The site considered here poses a problem of mixed chemistry. Its β-strands present acidic, basic, aromatic and aliphatic side chains close together, so a binder has to cover nonpolar surface while accommodating the charges beside it. The target is a putative beta-lactamase-inhibitor-like, PepSY-like domain-containing protein from Cellulophaga, possibly a single domain of it, and the binder is a nanobody. All structures and binding outcomes are computed, not measured by experiment.

Target sequence: MLYAAIESKQDLPGKKILESFEIKFPEALYATWTLKNNTIWEASFLWEKKEHTALFSSGGQWIETHSYLPLGTVPMVVQKKFNKDYPRNQVKHIFILRKPEGVFYEFLIRLGNKQYKVRYNSNGEMKEQLFV

Starting nanobody: EVQLQESGGGLVQAGGSLRLSCAASGRTSSILSMGWFRQAPGKEREFVAEITLRQARTYYADSVKGRFTISRDNAKNTVYLQMNSLKPEDTAVYYCAADSGIVGLEEYWGQGTQVTVSS

Predicted complex (target, then binder):
Amino acid sequence: MLYAAIESKQDLPGKKILESFEIKFPEALYATWTLKNNTIWEASFLWEKKEHTALFSSGGQWIETHSYLPLGTVPMVVQKKFNKDYPRNQVKHIFILRKPEGVFYEFLIRLGNKQYKVRYNSNGEMKEQLFV
Amino acid sequence: EVQLQESGGGLVQAGGSLRLSCAASGRTSSILSMGWFRQAPGKEREFVAEITLRQARTYYADSVKGRFTISRDNAKNTVYLQMNSLKPEDTAVYYCAADSGIVGLEEYWGQGTQVTVSS
Repeated sequence: MLYAAIESKQDLPGKKILESFEIKFPEALYATWTLKNNTIWEASFLWEKKEHTALFSSGGQWIETHSYLPLGTVPMVVQKKFNKDYPRNQVKHIFILRKPEGVFYEFLIRLGNKQYKVRYNSNGEMKEQLFV
Repeated sequence: EVQLQESGGGLVQAGGSLRLSCAASGRTSSILSMGWFRQAPGKEREFVAEITLRQARTYYADSVKGRFTISRDNAKNTVYLQMNSLKPEDTAVYYCAADSGIVGLEEYWGQGTQVTVSS
């Protein structure tokens, strides 16, 4: 059990970021922080009984929030467009992505040995397709 | 970080069965899916099977459908690959893999376990 206690020694972001986090996600539980790409802080936490991941800039600005989204809970317009674009896919996960400019839905799919992330806005318009 | 440890490999006669296990440790709450890949000598690593941990969706390569079954133990962060009706062509090093994180997905890999199917 010694190693469980050591995990609490990870770096934490500065006060600006912690204050922005508390304002954005009041009463969040079990937050853990990771510095990504030397400039972006990632929080993983429980909020409103669901797991979330949020990104913050070094200056404390909220960048985006990702949450796992169970199948069958995306808007129908998005689901129909996705099914048309990828009729024979293996959907691994769906995420809801919240950004200042709006809400997006992201499908992680497997096609053979490769996997892709495909992002749609709330109107069913594809905005991004990436190998991952 | 996530660490993966495989077990259950070995030597088996054609037609036989083996069960592989992969135990995840570390930051396991962020794991989204776990699965198996294999690599035979002189070949590229290929997908075998995968299970999503939240909804338990399973995916299989065509070469193993009907013979292999992936499953999970929700309480132990462990997945299993039951391999039945084994063929010499299944001989390979089997690697456990995990996708972790919601933002910026990261892949983690085990060190591999040898499966050898003799004729």

Numbering is sequential along each chain, and substitutions are always in the nanobody. In the starting model, its Glu50 and Asp99 form salt bridges with the target's Lys92, while CDR3 lies across the target's Thr53, Leu55, His66, Phe95 and Leu108. Each candidate is built on and compared with the reference, the best design so far.

## Position 102

Ile102 to Met, in CDR3, likely favors complex formation by a large margin. Isoleucine rests against the target's His66 and Phe95. Methionine keeps both, extends to Glu51 and Ser67, and gains a backbone hydrogen bond to Lys117. Its longer, unbranched chain probably follows this surface more closely. This candidate becomes the reference.

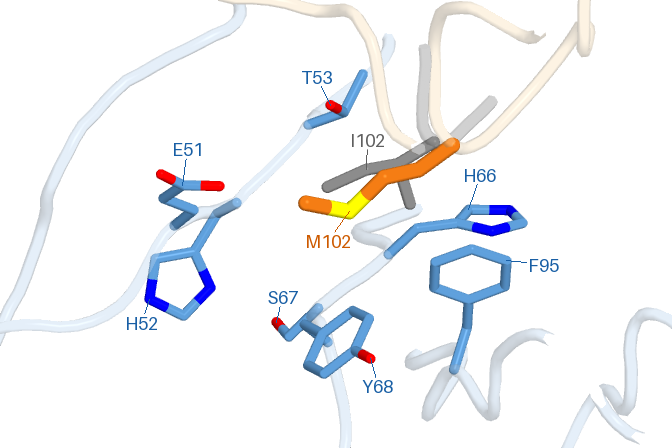
Ile102 to Met near the target's Glu51, His66 and Phe95, with the old side chain gray, the new one orange and target residues blue. These views use one predicted model apiece and draw its polar contacts as dashes; only those that persist from model to model count as bonds in the text.

## Position 107

As a variant of the reference, Glu107 to Asp is predicted to be a much weaker binder. This CDR3 glutamate only grazes the target's Gln115, and aspartate has no stable contact. Elsewhere, the nanobody's residues 102 and 103 lose their backbone hydrogen bonds to the target's Lys117, and Met102 leaves Glu51. The cost may therefore come from a shifted loop. Glu107 stays.

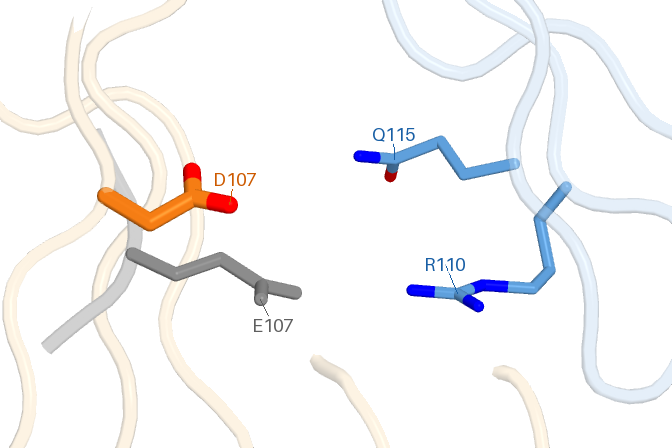
Glu107 to Asp beside the target's Arg110 and Gln115.

## An aromatic ring at 102

The model suggests that Met102 to Phe leaves affinity lower than before. The ring adds contacts with the target's Thr53 and Tyr68, but the backbone hydrogen bond to Lys117 disappears. Touching more residues need not mean fitting better, and a rigid ring may adapt less well than methionine, which is retained.

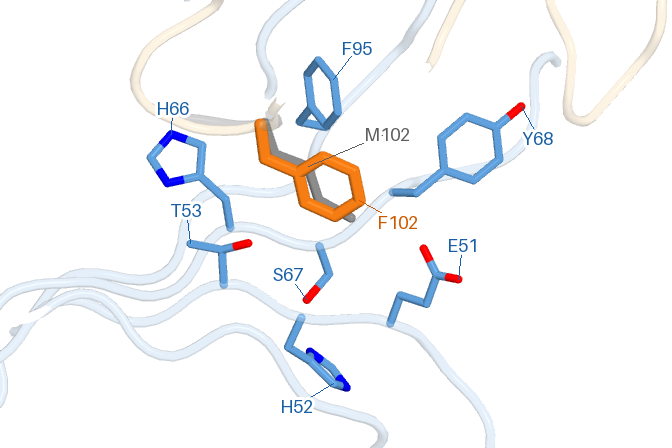
Met102 to Phe among the target's Thr53, His66, Tyr68 and Phe95.

## Positions 32, 55 and 57

Leu32 to Val, Gln55 to Tyr and Arg57 to Lys together likely disfavor complex formation strongly, and no reliable binding mode emerges. In the reference, Leu32 of CDR1 covers the target's His93 and Phe95, while Gln55 and Arg57 of CDR2 brush Tyr68 and lie against Leu71, respectively. Valine may be too short, but its effect cannot be separated from the others. The reference stands.

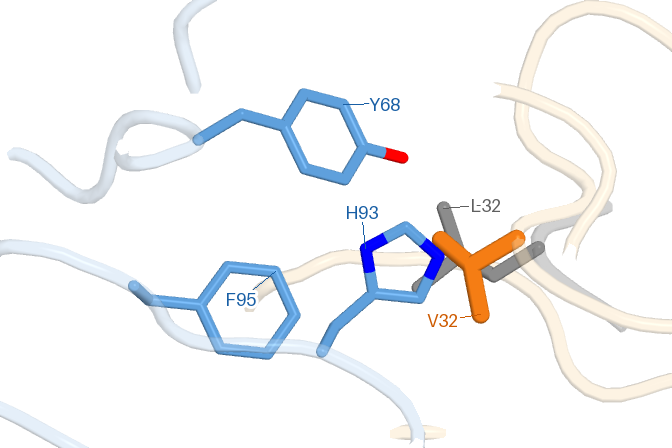
Leu32 to Val near the target's Tyr68, His93 and Phe95.

## Positions 53, 57 and 103

The candidate with Leu53 to Trp, Arg57 to Asn and Val103 to Ile is a weaker predicted binder than the reference. Position 53 makes no lasting contact either way, and asparagine loosens the contact with the target's Leu71. Isoleucine adds the target's Leu55 to valine's partners, Thr53 and His66. These mixed changes do not identify a cause, and none is kept.

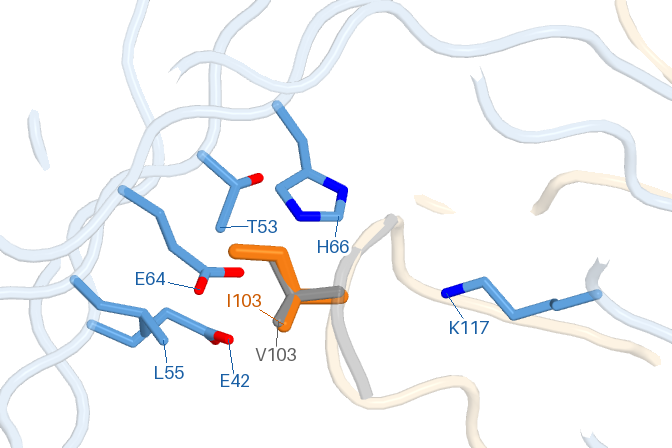
Val103 to Ile near the target's Thr53, Leu55 and His66.

## Position 54

According to the model, Arg54 to Gly in CDR2 lowers affinity. Arginine forms a salt bridge with the target's Glu51 and lies against Tyr68, whereas glycine does neither. The nanobody's Leu32 picks up Tyr68, apparently without making good the loss. Arg54 remains.

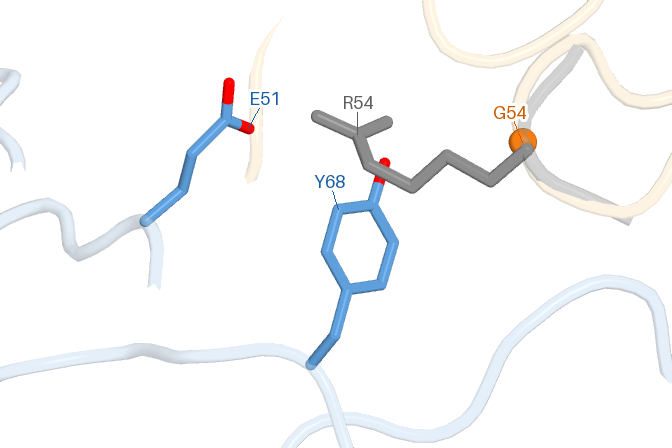
Arg54 to Gly beside the target's Glu51 and Tyr68.

## Positions 55, 99 and 107

Combining Gln55 to Gly, Asp99 to Gln and Glu107 to Arg likely disfavors complex formation greatly, leaving no dependable model of the complex. Gln55 and Glu107 are peripheral in the reference, but Asp99 pairs with the target's Lys92 and hydrogen-bonds to Gln115. Neutralizing it is a plausible, though unisolated, cause. The candidate is set aside.

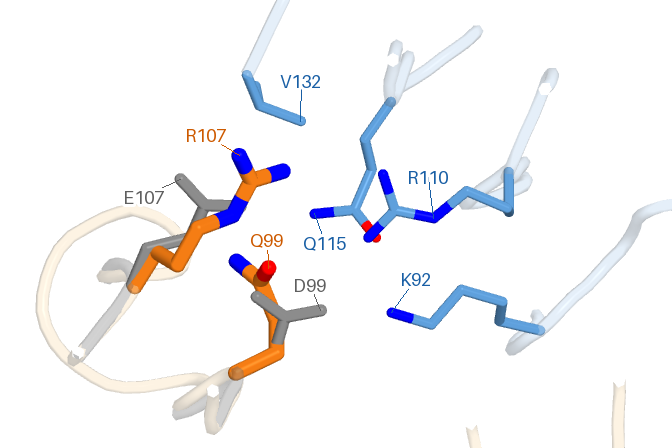
Asp99 to Gln and Glu107 to Arg, laid onto the earlier design's pose, near the target's Lys92, Arg110 and Gln115.

## Position 59

Relative to the reference, Tyr59 to Trp in CDR2 is expected to bind more weakly. Tyrosine hydrogen-bonds to the backbone of the target's Val91. Tryptophan lies against Val91 and Lys92 but lacks that bond, which suggests that a well-placed hydroxyl is worth more here than a larger ring. Tyr59 is kept.

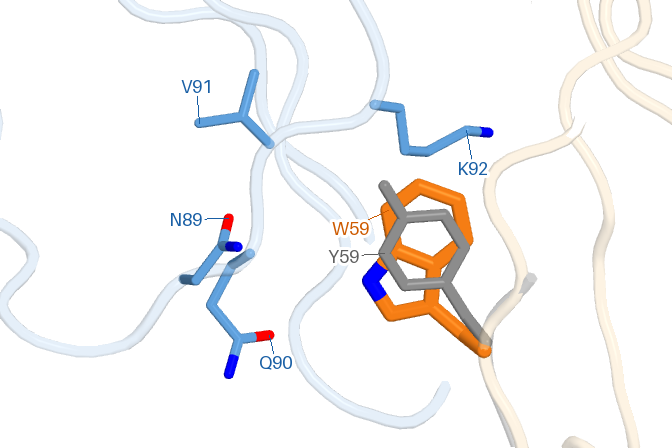
Tyr59 to Trp beside the target's Gln90, Val91 and Lys92.

## Positions 99, 102 and 107

The model suggests that Asp99 to Phe, Met102 to Arg and Glu107 to Arg leave affinity far lower than before, with no credible placement on the target. Together they remove the Asp99 salt bridge, replace the methionine packing and make CDR3 much more positive opposite the target's Lys92, Arg110 and Lys117. Repulsion may contribute, although no single substitution can be blamed. None is adopted.

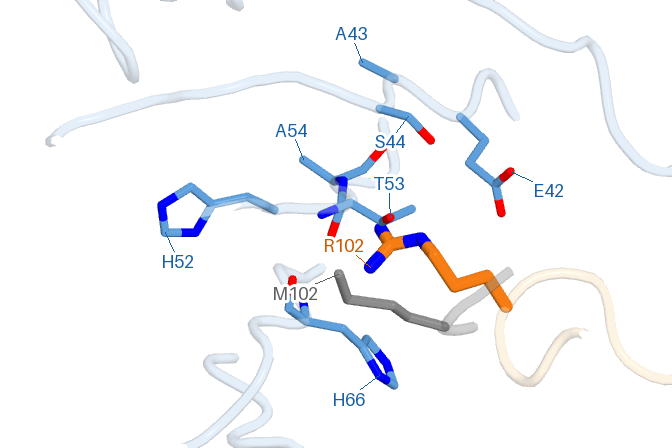
Met102 to Arg, laid onto the earlier design's pose, near the target's His52, Thr53 and His66.

## Positions 32, 103 and 105

Leu32 to Lys, Val103 to Thr and Leu105 to Phe jointly are likely to disfavor complex formation severely, and the binding mode becomes uncertain. All three alter nonpolar contacts: Leu32 with the target's His93 and Phe95, Val103 with Thr53 and His66, and Leu105 with Leu108. Lysine may be especially ill suited to an aromatic patch, but it is not tested alone. The reference is unchanged.

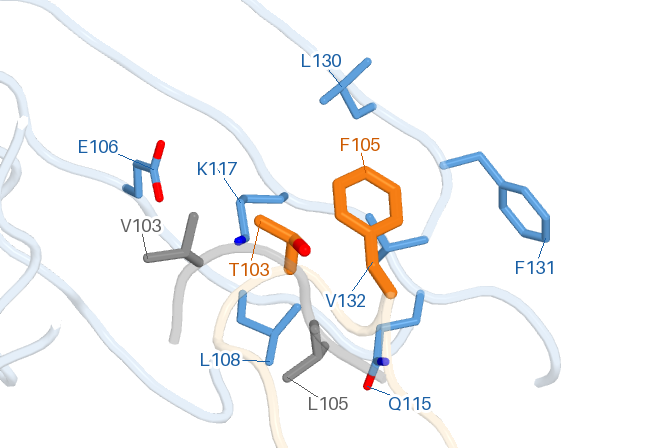
Val103 to Thr and Leu105 to Phe, laid onto the earlier design's pose, with the target's Leu108, Lys117 and Val132.

## An acid at 102

As a variant of the reference, Met102 to Glu is a far weaker predicted binder. Of methionine's packing partners on the target, only Phe95 remains, and the new carboxylate sits close to Glu51. Both backbone hydrogen bonds to Lys117 also go. Like-charge repulsion probably compounds the lost packing, and methionine stays.

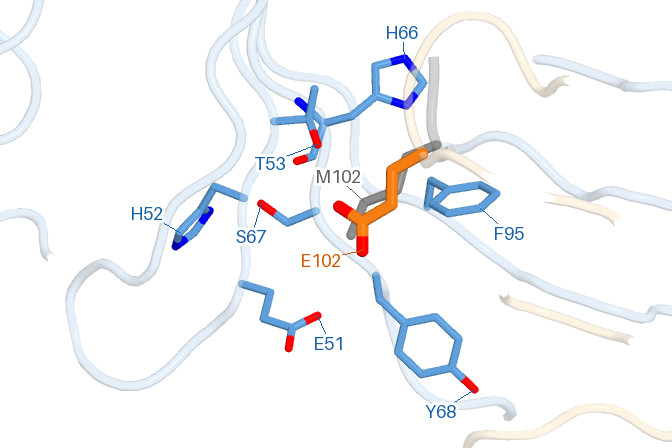
Met102 to Glu near the target's Glu51, His66 and Phe95.

## Positions 33, 57 and 104

In the model, Ser33 to Asp, Arg57 to Asn and Gly104 to Thr leave affinity higher than before. In CDR1, serine's hydrogen bond to the target's Lys92 becomes a salt bridge, and aspartate also packs against and hydrogen-bonds to His93. Asn57 only skims the target's Leu71, and position 104 makes no stable contact before or after. Asp33 is the most plausible contributor, though it is not isolated. All three enter the reference.

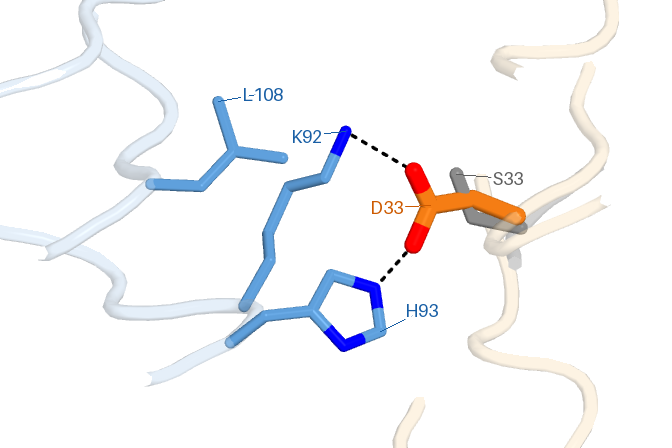
Ser33 to Asp beside the target's Lys92 and His93.

## Positions 28, 29 and 105

Thr28 to Lys, Ser29 to Leu and Leu105 to Phe together likely disfavor complex formation. The two CDR1 positions have no persistent target contact in either form. Leu105 now lies against the target's Leu108 and Val132, whereas phenylalanine gives up Val132 for Phe95 and Lys117. The ring may fit less well, although indirect effects from CDR1 remain possible. The reference holds.

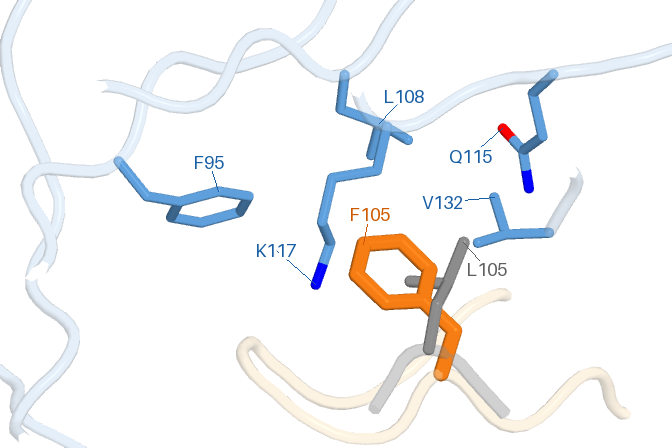
Leu105 to Phe among the target's Phe95, Leu108, Lys117 and Val132.

## Position 103

Compared with the reference, Val103 to Thr is predicted to be about as effective a binder. Threonine retains packing on the target's Leu55 and His66 and the backbone hydrogen bond to Lys117. It loses Thr53 but hydrogen-bonds to His66, an apparently even exchange between side chains of similar shape. Valine remains in the reference.

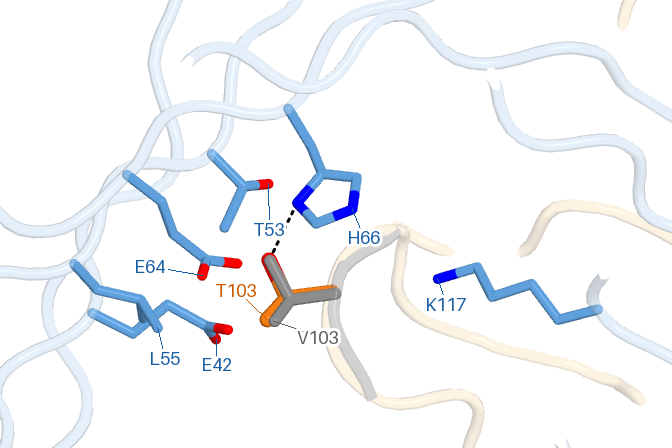
Val103 to Thr near the target's Thr53, Leu55, His66 and Lys117.

## Positions 29, 33 and 106

The model suggests that Ser29 to Leu, Asp33 to Glu and Glu106 to Tyr leave affinity much lower, with no well-defined complex. Ser29 has no stable contact, but tyrosine cannot reproduce the salt bridge from Glu106 to the target's Lys36. Glutamate at 33 keeps the charge yet may be too long for Lys92 and His93. Their shares are unresolved, and none is retained.

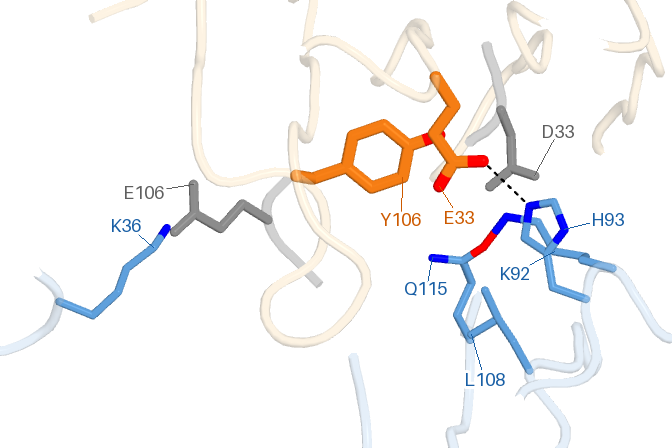
Asp33 to Glu and Glu106 to Tyr, with the target's Lys36, Lys92 and His93.

## Positions 59, 102 and 105

Tyr59 to Met, Met102 to Tyr and Leu105 to Phe as a set likely disfavor complex formation. Met59 lacks the hydrogen bond to the target's Val91. Tyr102 hydrogen-bonds to the target's Glu106, but packs only on His66 and Phe95, abandoning Glu51, His52, Ser67 and Tyr68. Phe105 exchanges the target's Leu108 for Gln115. Any of these could contribute, and the reference stands.

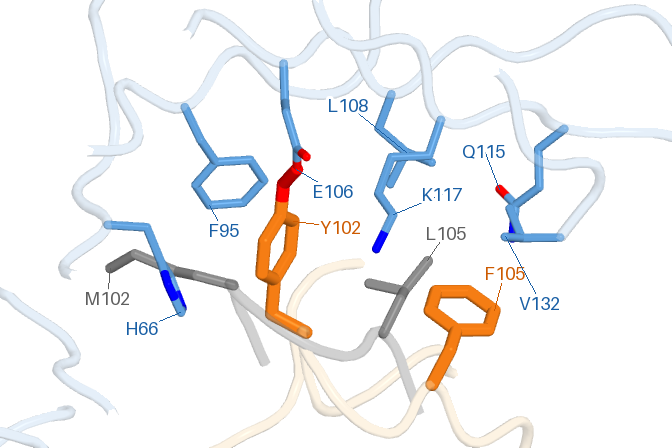
Met102 to Tyr and Leu105 to Phe near the target's His66, Phe95, Glu106 and Gln115.

## Positions 33, 106 and 107

The variant carrying Asp33 to Leu, Glu106 to Gly and Glu107 to Gly is a much weaker computed binder, without a trustworthy docked structure. It removes the acids that pair with the target's Lys92 and Lys36, and consecutive glycines may loosen CDR3. Either effect could explain the result. The candidate is dropped.

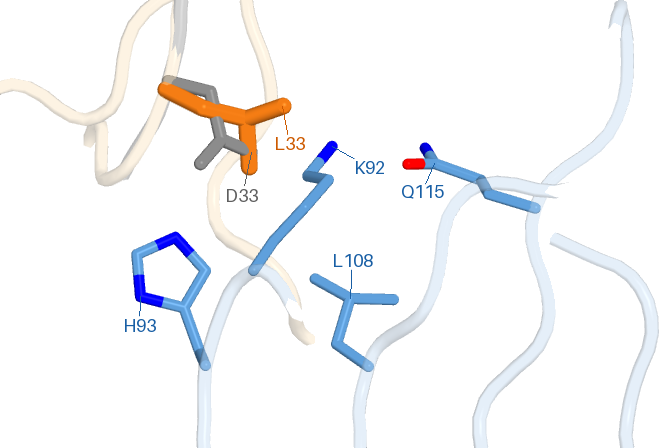
Asp33 to Leu, laid onto the earlier design's pose, beside the target's Lys92 and His93.

## Positions 56, 103 and 107

The model suggests that Ala56 to Gly, Val103 to Thr and Glu107 to Arg leave affinity higher than before. Position 56 in CDR2 has no stable contact either way. Thr103 keeps the target's Leu55, His66 and Lys117 but loses Thr53, while Arg107 approaches the like-charged Arg110. The nanobody's Arg54 gains packing on the target's Glu51. These contacts do not readily explain the gain, particularly as Thr103 alone makes little difference. All three are carried forward.

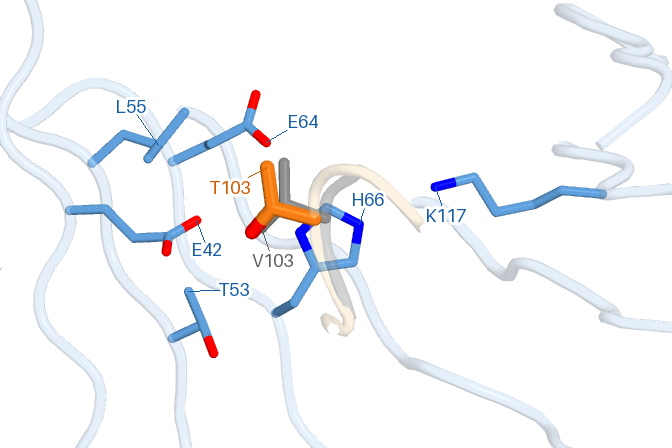
Val103 to Thr near the target's Leu55, His66 and Lys117.

## Requirements of the site

This last reference is the best design overall, with a confidently modelled interface and far stronger predicted binding than the start. It carries Asp33, Gly56, Asn57, Met102, Thr103, Thr104 and Arg107.

Final nanobody: EVQLQESGGGLVQAGGSLRLSCAASGRTSSILDMGWFRQAPGKEREFVAEITLRQGNTYYADSVKGRFTISRDNAKNTVYLQMNSLKPEDTAVYYCAADSGMTTLERYWGQGTQVTVSS

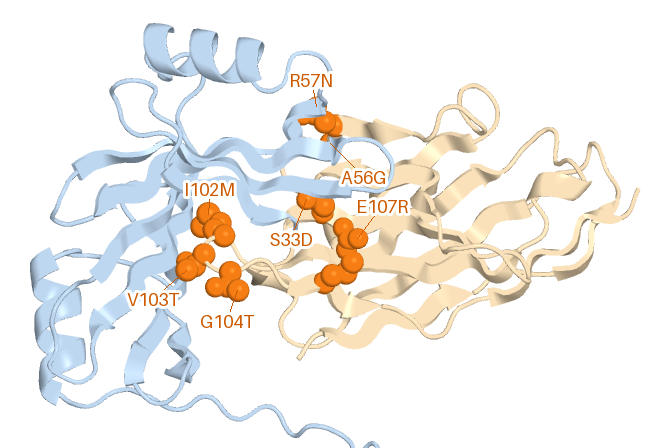
The final complex, with the target pale blue, the nanobody pale orange and side chains that differ from the start as orange spheres.

The predictions favor acids at nanobody positions 33, 50 and 99 around the target's Lys92, and at 106 opposite Lys36, although none is tested in isolation. Single substitutions give firmer support to flexible, uncharged Met102 on the target's His66 and Phe95, Arg54 against Glu51 and Tyr68, and Tyr59 bonded to the Val91 backbone. Position 103 accepts a small branched residue, valine or threonine. Leucines appear to suit 32 and 105, against the target's His93 and Leu108.

The predictions argue against a ring or an acid at 102, and against giving up the polar contacts of 54 and 59. Removing the salt-bridging acids or placing phenylalanine at 105 also looks unfavorable, though only in combination with other substitutions. Position 107 follows no simple charge rule: aspartate is costly, yet arginine is tolerated in the best design, so even a conservative change at the edge of the interface cannot be assumed harmless.